Side-chain substitutions in a nanobody designed against a peptidase S26 protein

The starting design was a nanobody (VHH) modelled with all three of its binding loops, the CDRs, against a peptidase S26 domain-containing protein from Robiginitomaculaceae. The target sequence may represent just one domain of that protein. All structures and binding changes described here were computed, and none was measured.

Target sequence: MFEIVKVRGMSMHPTLAPGDYLILTKARSQMKNLRAGFVVVVDHPKFGIIVKRIKSRGANHIRLIGDGTTSTDSDRLGDIPLSWIKGRVRLIITPKGIRRL

Starting nanobody: QVQLQESGGGLVQAGGSLRLSCAASGTTISNYYLGWYRQAPGKERELVASITNSDNTWYADSVKGRFTISRDNAKNTVYLQMNSLKPEDTAVYYCAVLKSTTVGGGLRVLYWGQGTQVTVSS

Co-folded model of the target and the binder:
């Protein structure tokens, strides 16, 4: 199952820009194989729906970081439970075309 | 017209418990984030607990382990179970309907409740 979400924030610049659309997968094989470097969307109860890159992964959680020029996101967000992950970003739809991640 | 009505507040001794309820009308809460905020005299209103439409929860450090937010979509109601209450928890408590409209856009409060007073005596 794929999902489409729209980007508003700058934390993943230049990888993502406001106005981009993301196509996510929740496929079980993709979720089991999440690792550092993958881009995920998280349903965060305090910060809303966010998109970040996986910095590291433990058994039941991940640590996240943005692609921007400065980011302290890993400390601010802390350990993110795997159950909060909405999906892995596979495609980015931009005005210039579609990019695969 | 959306209305949020809190109930369950009151006076309680330190160490006691209260359960706040917030009944919504004019909208269906199932698709929204929900939150409980509080405002003590002379302080800014602060978020103490929130819950997503997928039941992921967050708590402020000052209440973590003592407060539990929950929702009942069939009753269109959000709850805050408050245990081990301290005098510092004294405040007006507000429920809120929240929206996360886009990735990275943050949370917006769409509707505020009227508030219910919680007073914790030592």
């Amino acid at each position: 199952m794929f999902e489409i979400v729209k980007v508003r924030g700058m934390s993943m610049h230049p990888t993502l820009a406001p106005g981009d659309y993301l196509i996510l997968t929740k496929a079980r094989s993709q979720m089991k194989n999440l690792r550092a470097g993958f881009v995920v969307v998280v349903d965060h109860p305090k910060f809303g729906i966010i998109v970040k890159r996986i910095k590291s992964r433990g058994a039941n959680h991940i640590r996240l970081i943005g692609d921007g020029t400065t980011s302290t996101d890993s400390d601010r967000l802390g350990d993110i439970p795997l159950s909060w992950i909405k999906g892995r970003v596979r495609l980015i739809i931009t005005p210039k075309g579609i990019r695969r991640l | 017209q959306v209305q949020l009505q809190e109930s369950g507040g009151g006076l309680v001794q330190a160490g006691g418990s209260l359960r706040l309820s917030c009944a919504a009308s004019g909208t269906t809460i199932s698709n929204y984030y929900l939150g409980w905020y509080r405002q003590a005299p002379g302080k800014e209103r602060e978020l103490v607990a929130s819950i997503t439409n997928s039941d992921n929860t967050w708590y402020a450090d000052s209440v973590k382990g003592r407060f539990t937010i929950s929702r009942d979509n069939a009753k269109n109601t959000v709850y805050l179970q408050m245990n081990s209450l301290k005098p510092e928890d004294t405040a007006v408590y507000y429920c809120a309907v929240l929206k996360s409209t886009t990735v990275g856009g943050g949370l917006r409060v769409l509707y505020w409740g009227q508030g219910t007073q919680v007073t914790v005596s030592s």

Residues are numbered sequentially along each chain, without an antibody numbering scheme. CDR1 and CDR2 gathered around the target loop that follows Asp43. The binder's Tyr33 and Thr52 hydrogen-bonded to Asp43, while its Ser50 and Asn56 bonded to the target backbone at Pro45 and Asp43, respectively. Tyr33, Thr52, Asn56 and Trp58 of the binder all lay against the target's Pro45.

CDR3 covered the neighboring strands and loops. Its Ser100 and Gly104 hydrogen-bonded to the backbone of target Ile49, its Val103 lay between the target segments Val5 to Gly9 and Ile49 to Val51, and its Leu107 rested on target Lys46 and Gly48. Each mutant was made from the running best, initially this design, and compared with it.

Asn56Gln, in CDR2, was predicted to destabilize the complex. Asparagine had bonded to the backbone of target Asp43 while touching Pro45 and Trp84. Glutamine kept the Trp84 contact but left Pro45 and bonded to the backbone of Ser83 instead. Its extra methylene probably carried the amide past its better partner, and the substitution was dropped.

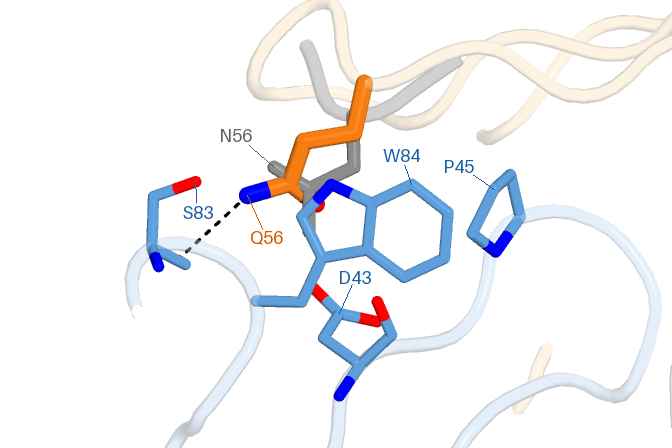
Asn56Gln, with the old side chain in gray, the new one in orange, and target Asp43, Pro45, Ser83 and Trp84 in blue. Only one of the repeated predictions is pictured each time, with dashes for its possible hydrogen bonds; the text goes by what most predictions agree on, which may be fewer bonds.

Thr52Glu, also in CDR2, was predicted to be very harmful. Threonine had hydrogen-bonded to target Asp43 and sat against both it and Pro45. The mutant could not be placed reliably, so its contacts are unknown, but a longer, negatively charged side chain beside an aspartate would be expected to bring both crowding and repulsion.

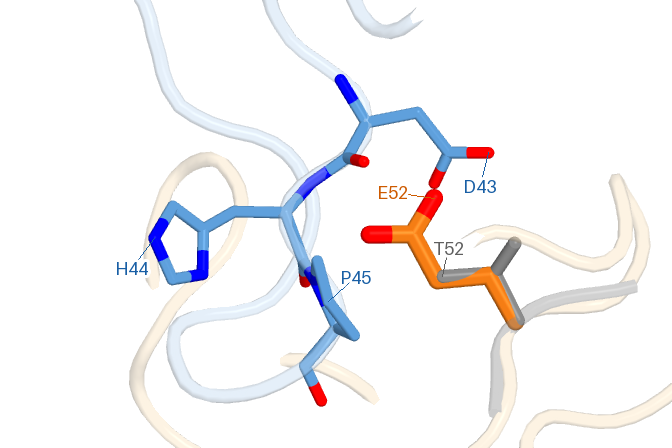
Thr52Glu laid onto the earlier design's pose, beside target Asp43, His44 and Pro45.

The CDR3 substitution Val103Ala was predicted to stabilize the complex. Valine had touched target Val5, Lys6, Ile49, Ile50 and Val51, with main-chain hydrogen bonds to Lys6, Arg8 and Gly9. Alanine retained the bonds to Lys6 and Arg8 and the packing against Ile50 and Val51. Losing contacts does not explain a gain, though a methyl group may have fitted more easily where the two backbones came close. This mutant became the running best.

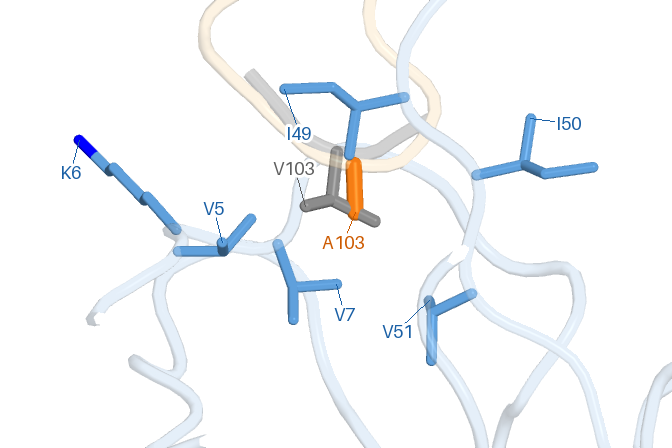
Val103Ala among target Val5, Lys6, Val7, Ile49, Ile50 and Val51.

With Trp58Gln in CDR2, the prediction was a strongly destabilized complex. The indole had covered target Pro45 and Lys46, and without it no dependable binding arrangement emerged. An aromatic face suits a proline ring and the hydrocarbon part of a lysine, and a smaller, polar glutamine probably could not replace that surface. Tryptophan stayed.

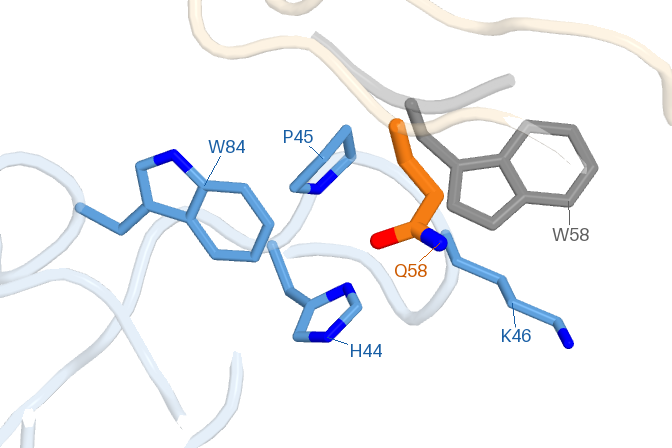
Trp58Gln near target His44, Pro45, Lys46 and Trp84.

Gly104Ala was predicted to be harmful. This CDR3 glycine had formed a main-chain hydrogen bond with target Ile49, whereas alanine only grazed Arg8, Gly9 and Ile49. Next door, binder Ala103 lost its bond to Lys6 and its contact with Val51. New hydrogen bonds, from binder Thr52 and Ser54 to target Asp43 and from binder Gly106 to target Phe47, did not compensate. The loop seemed to need glycine's small size or backbone freedom here.

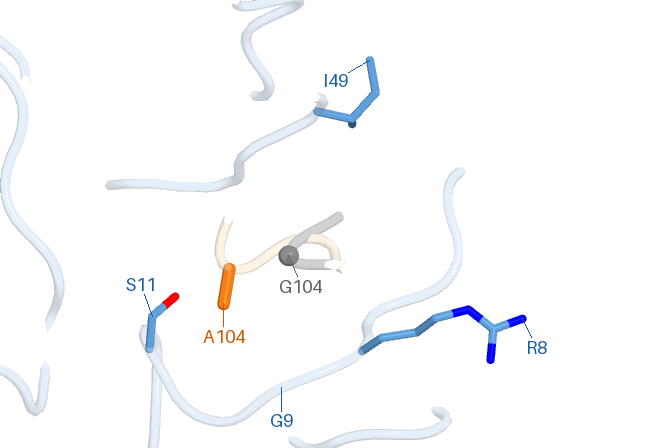
Gly104Ala with target Arg8, Gly9, Ser11 and Ile49.

Tyr33Leu/Asn56Asp, spanning CDR1 and CDR2, was predicted to destabilize the complex greatly, and its placement was uncertain. Tyrosine had offered a hydrogen bond to target Asp43 and a ring against Pro45 and Gly48, and leucine has neither hydroxyl nor ring. Aspartate, in turn, lacks the amide with which asparagine could donate a bond to the Asp43 backbone. Either change, or both, could have been responsible.

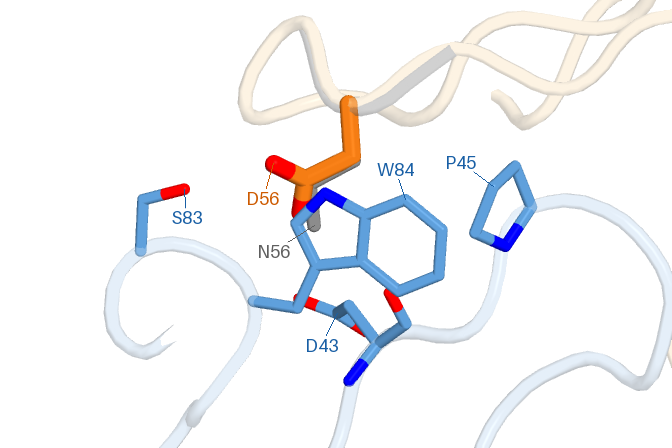
Asn56Asp laid onto the earlier design's pose, with target Asp43, Pro45, Ser83 and Trp84.

Ser50Gly, in CDR2, was predicted to be harmless, though it brought no gain and was not kept. Serine's hydrogen bond to the backbone of target Pro45 disappeared, leaving glycine only faintly in touch with that residue. A hydrogen bond can be worth little overall, perhaps because its partners give up bonds to water in order to form it.

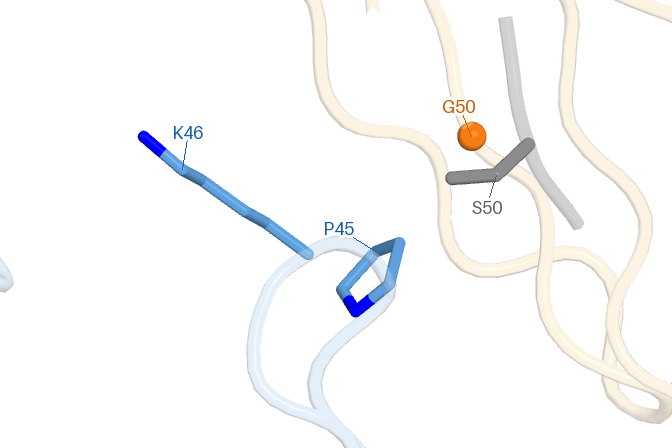
Ser50Gly beside target Pro45 and Lys46.

The CDR2 pair Thr52Trp/Trp58Gln was predicted to be severely harmful. In the running best, Thr52 lay against target Asp43 and Pro45, and Trp58 against Pro45 and Lys46. The mutant gave no trustworthy structure for comparison. Because Trp58Gln had been very damaging alone, this result said little about tryptophan at position 52, except that it did not rescue the loss.

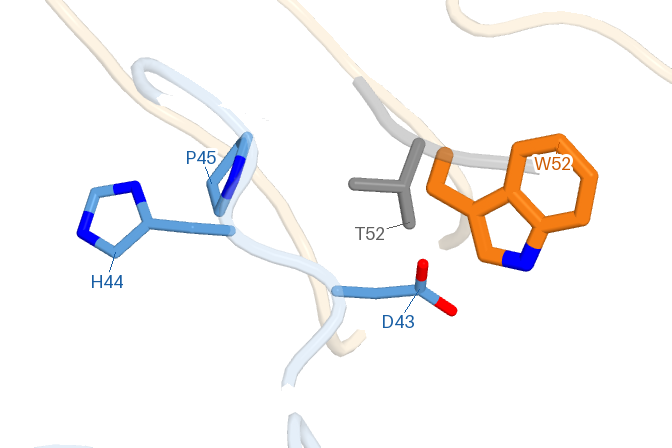
Thr52Trp superimposed on the earlier design's pose, with target Asp43, His44 and Pro45.

Asn53Lys/Gly105Trp was predicted to destabilize the complex. In CDR2, lysine gave up asparagine's marginal contact with target Asp43. In CDR3, glycine had skimmed target Arg8, and tryptophan merely brushed Phe47 and Lys52. Binder Thr52 gained a bond to Asp43 and binder Thr102 shifted from Lys6 to Arg8, but Ala103 lost its main-chain bonds to target Lys6 and Arg8. That loosening of CDR3 was a plausible cause, and neither substitution was retained.

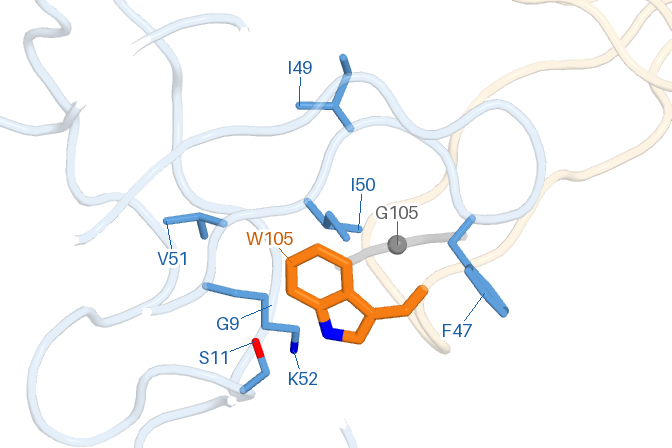
Gly105Trp, with the old binder laid onto the new pose, near target Gly9, Phe47, Ile49 and Lys52.

For Ser100Asp/Gly105Val, both in CDR3, a large destabilization was predicted. Serine had nestled against target Gly48 and bonded to the Ile49 backbone, while glycine had hardly reached Arg8. The mutant had no reliable pose. Aspartate may have put a charge where a small hydroxyl fitted, or valine may have restricted the loop, but their effects could not be separated.

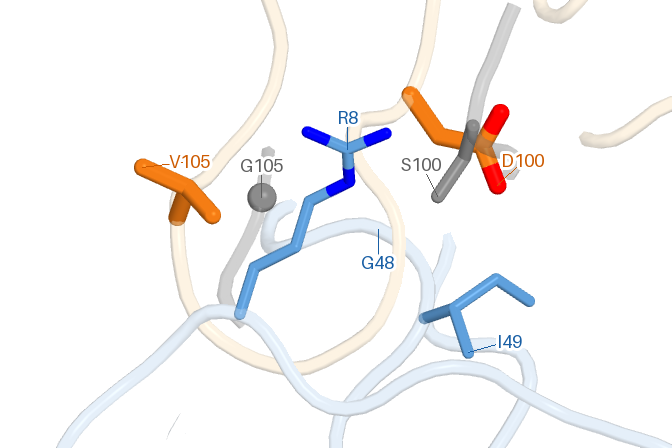
Ser100Asp/Gly105Val with target Arg8, Gly48 and Ile49.

Ser54Glu left the predicted stability about where it was. This CDR2 serine had only a glancing contact with target Asp43, and glutamate found no lasting partner. Binder Asn56 lost its bond to the Asp43 backbone without evident cost, so that bond alone may not explain the earlier preference for asparagine. An acid was probably tolerated here, unlike at position 52, because it lay at the margin. The running best was unchanged.

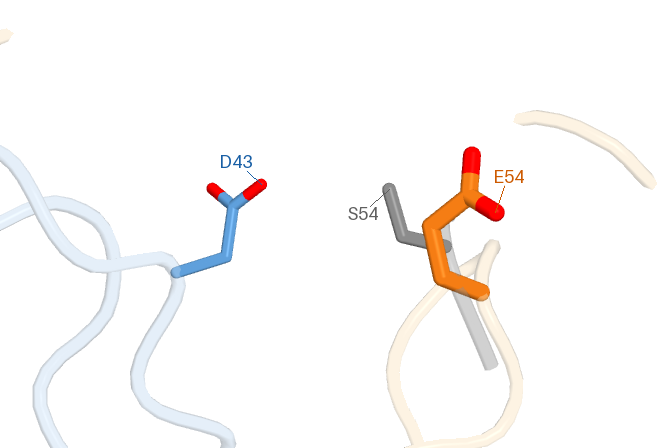
Ser54Glu and target Asp43.

In CDR3, Thr102Phe was predicted to be neutral. Threonine in the running best leaned on target Lys6, and phenylalanine reached both Lys6 and Arg8. These long, flexible side chains apparently accommodated a ring, but the added contact brought no clear benefit, and the substitution was not carried forward.

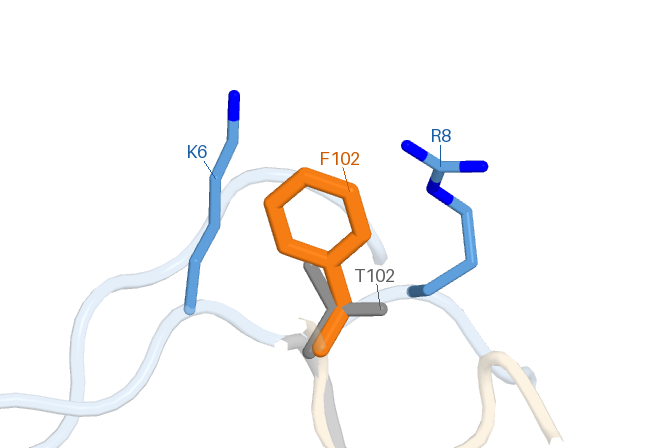
Thr102Phe alongside target Lys6 and Arg8.

Tyr33His/Ala103Glu, in CDR1 and CDR3, was predicted to be harmful. Histidine preserved the hydrogen bond to target Asp43 but lost tyrosine's packing against Pro45 and Gly48, and binder Asn56 also let go of Asp43 and Pro45. Glutamate kept alanine's contacts, added hydrogen bonds to the target backbone at Arg8 and Gly9, and touched Ile49. The losses around Pro45 may have outweighed these gains, or placing a charge near hydrophobic residues may itself have been costly. The pair was dropped.

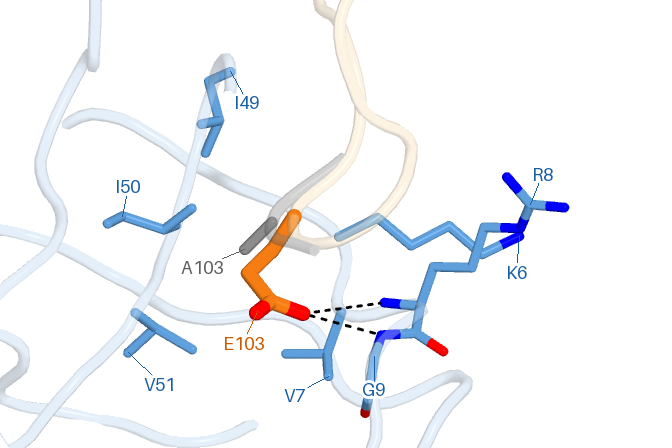
Ala103Glu with the target segments Lys6 to Gly9 and Ile49 to Val51.

Asn56Glu/Leu107Ser was predicted to destabilize the complex sharply, and no convincing pose was found. The CDR2 change put a longer, acidic residue where asparagine had met target Asp43, Pro45 and Trp84. The CDR3 change removed the leucine that had covered target Lys46 and Gly48. Extra length at position 56 had already been unfavorable with glutamine, but the share due to losing leucine remained unknown.

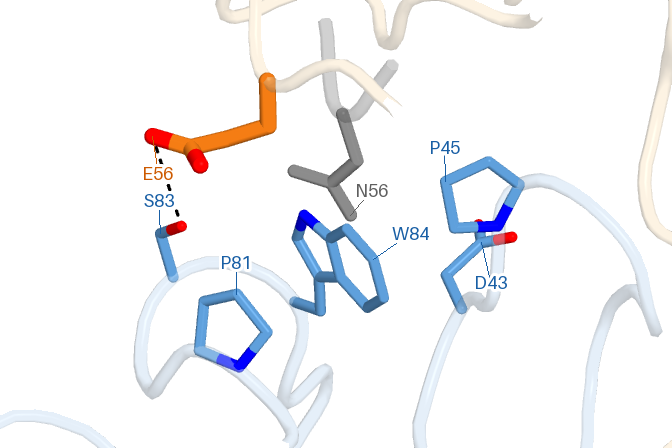
Asn56Glu near target Asp43, Pro45, Pro81, Ser83 and Trp84.

On its own, Asn53Lys was predicted to be harmless. A slight contact with target Asp43 vanished, lysine made no steady replacement, and the running best stayed as it was. This single mutant helped to interpret Asn53Lys/Gly105Trp: since lysine was tolerated alone, the tryptophan at position 105 was the likelier source of that pair's penalty.

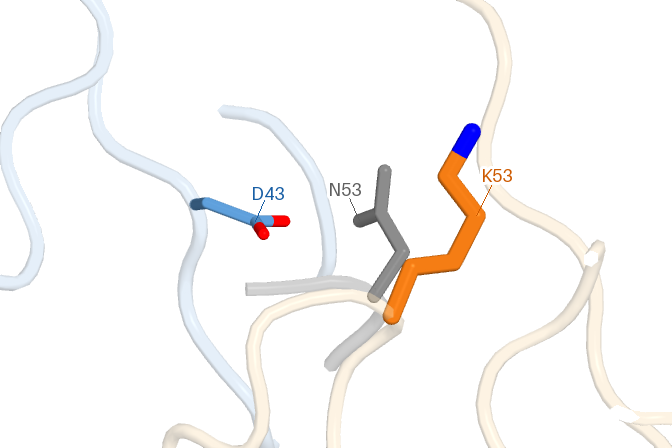
Asn53Lys and target Asp43.

Ser100Ile, in CDR3, was predicted to destabilize the complex. Serine had fitted against target Gly48 and hydrogen-bonded to the backbone of Ile49. Isoleucine rested on Ile49 but lost both the bond and the Gly48 contact. A branched hydrocarbon side chain has no hydroxyl to offer the target backbone, and its bulk probably made a close approach harder. Serine remained in the running best.

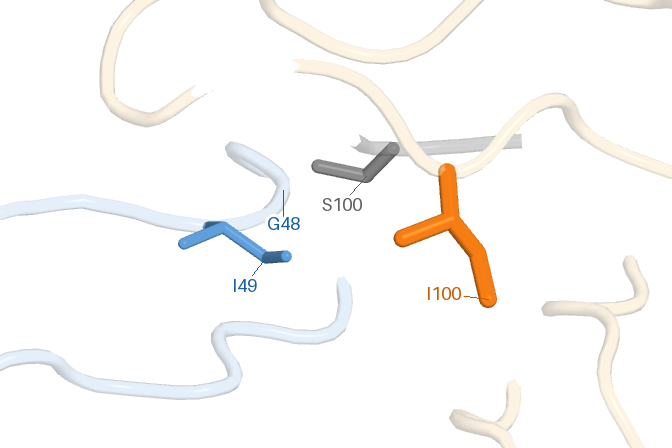
Ser100Ile beside target Gly48 and Ile49.

The adjacent CDR3 substitutions Thr101Arg/Thr102Pro were predicted to be helpful. Arginine, like the threonine before it, scarcely touched target Ile49. Proline lay against both Lys6 and Arg8, where threonine had met only Lys6, and binder Ala103 gained packing against target Ile49. Phenylalanine at position 102 had reached the same residues without benefit, so proline may instead have helped by holding the loop in a suitable shape. Neither substitution was tested alone, however, and both entered the running best together.

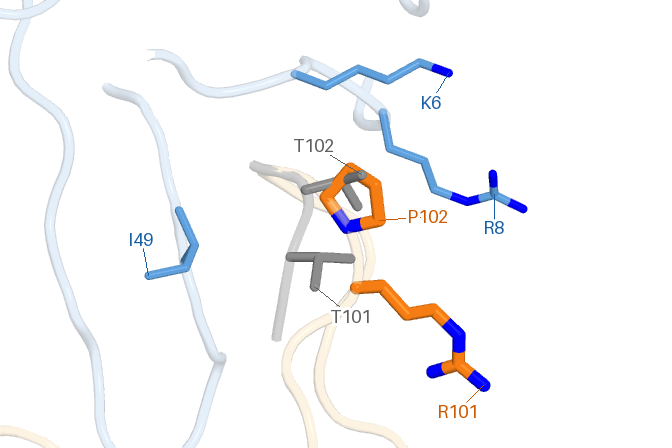
Thr101Arg/Thr102Pro with target Lys6, Arg8 and Ile49.

Thr57Phe, in CDR2, was predicted neither to stabilize nor to destabilize the complex appreciably. Both side chains made only fleeting contact with target Pro45 and Trp84. Although position 57 lay between the binder's closely engaged Asn56 and Trp58, its side chain probably pointed away from the interface, and threonine was retained.

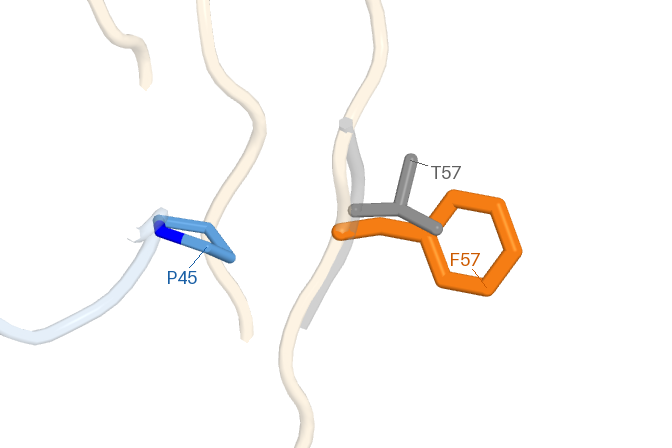
Thr57Phe and target Pro45.

The best design overall was Thr101Arg/Thr102Pro/Val103Ala, with all its changes in one short stretch of CDR3. It was predicted to form a far more stable complex than the starting nanobody, although confidence in its modelled interface was moderate.

Final nanobody: QVQLQESGGGLVQAGGSLRLSCAASGTTISNYYLGWYRQAPGKERELVASITNSDNTWYADSVKGRFTISRDNAKNTVYLQMNSLKPEDTAVYYCAVLKSRPAGGGLRVLYWGQGTQVTVSS

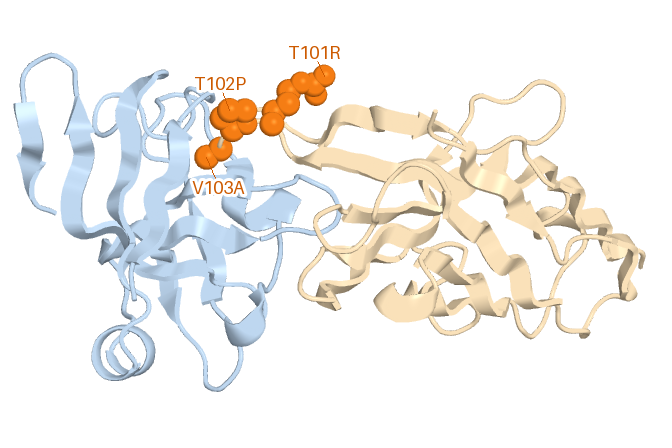
The whole final complex, with the target in pale blue, the binder in pale orange, and the side chains of Thr101Arg/Thr102Pro/Val103Ala as orange spheres.

Taken together, the predictions favored a binder that surrounded the target's Asp43 to Gly48 segment with aromatic surfaces and compact, neutral polar groups. That meant tryptophan at binder position 58 over target Pro45 and Lys46, and threonine at 52 and asparagine at 56 beside Asp43. Tyrosine at 33 and leucine at 107 also appeared worth keeping, though they were changed only in double mutants. Along the target's Lys6 to Gly9 and Ile49 to Val51 segments, the predictions favored small residues that let CDR3 bond to the target backbone: serine at 100, alanine at 103 and glycine at 104, with arginine and proline as a pair at 101 and 102.

Binder positions 50, 53, 54 and 57 tolerated the single substitutions tried without gaining from them. The changes to avoid, as far as the predictions went, were an acid at 52, a longer side chain at 56, loss of the aromatic ring at 58, and added bulk at 100, 104 and probably 105.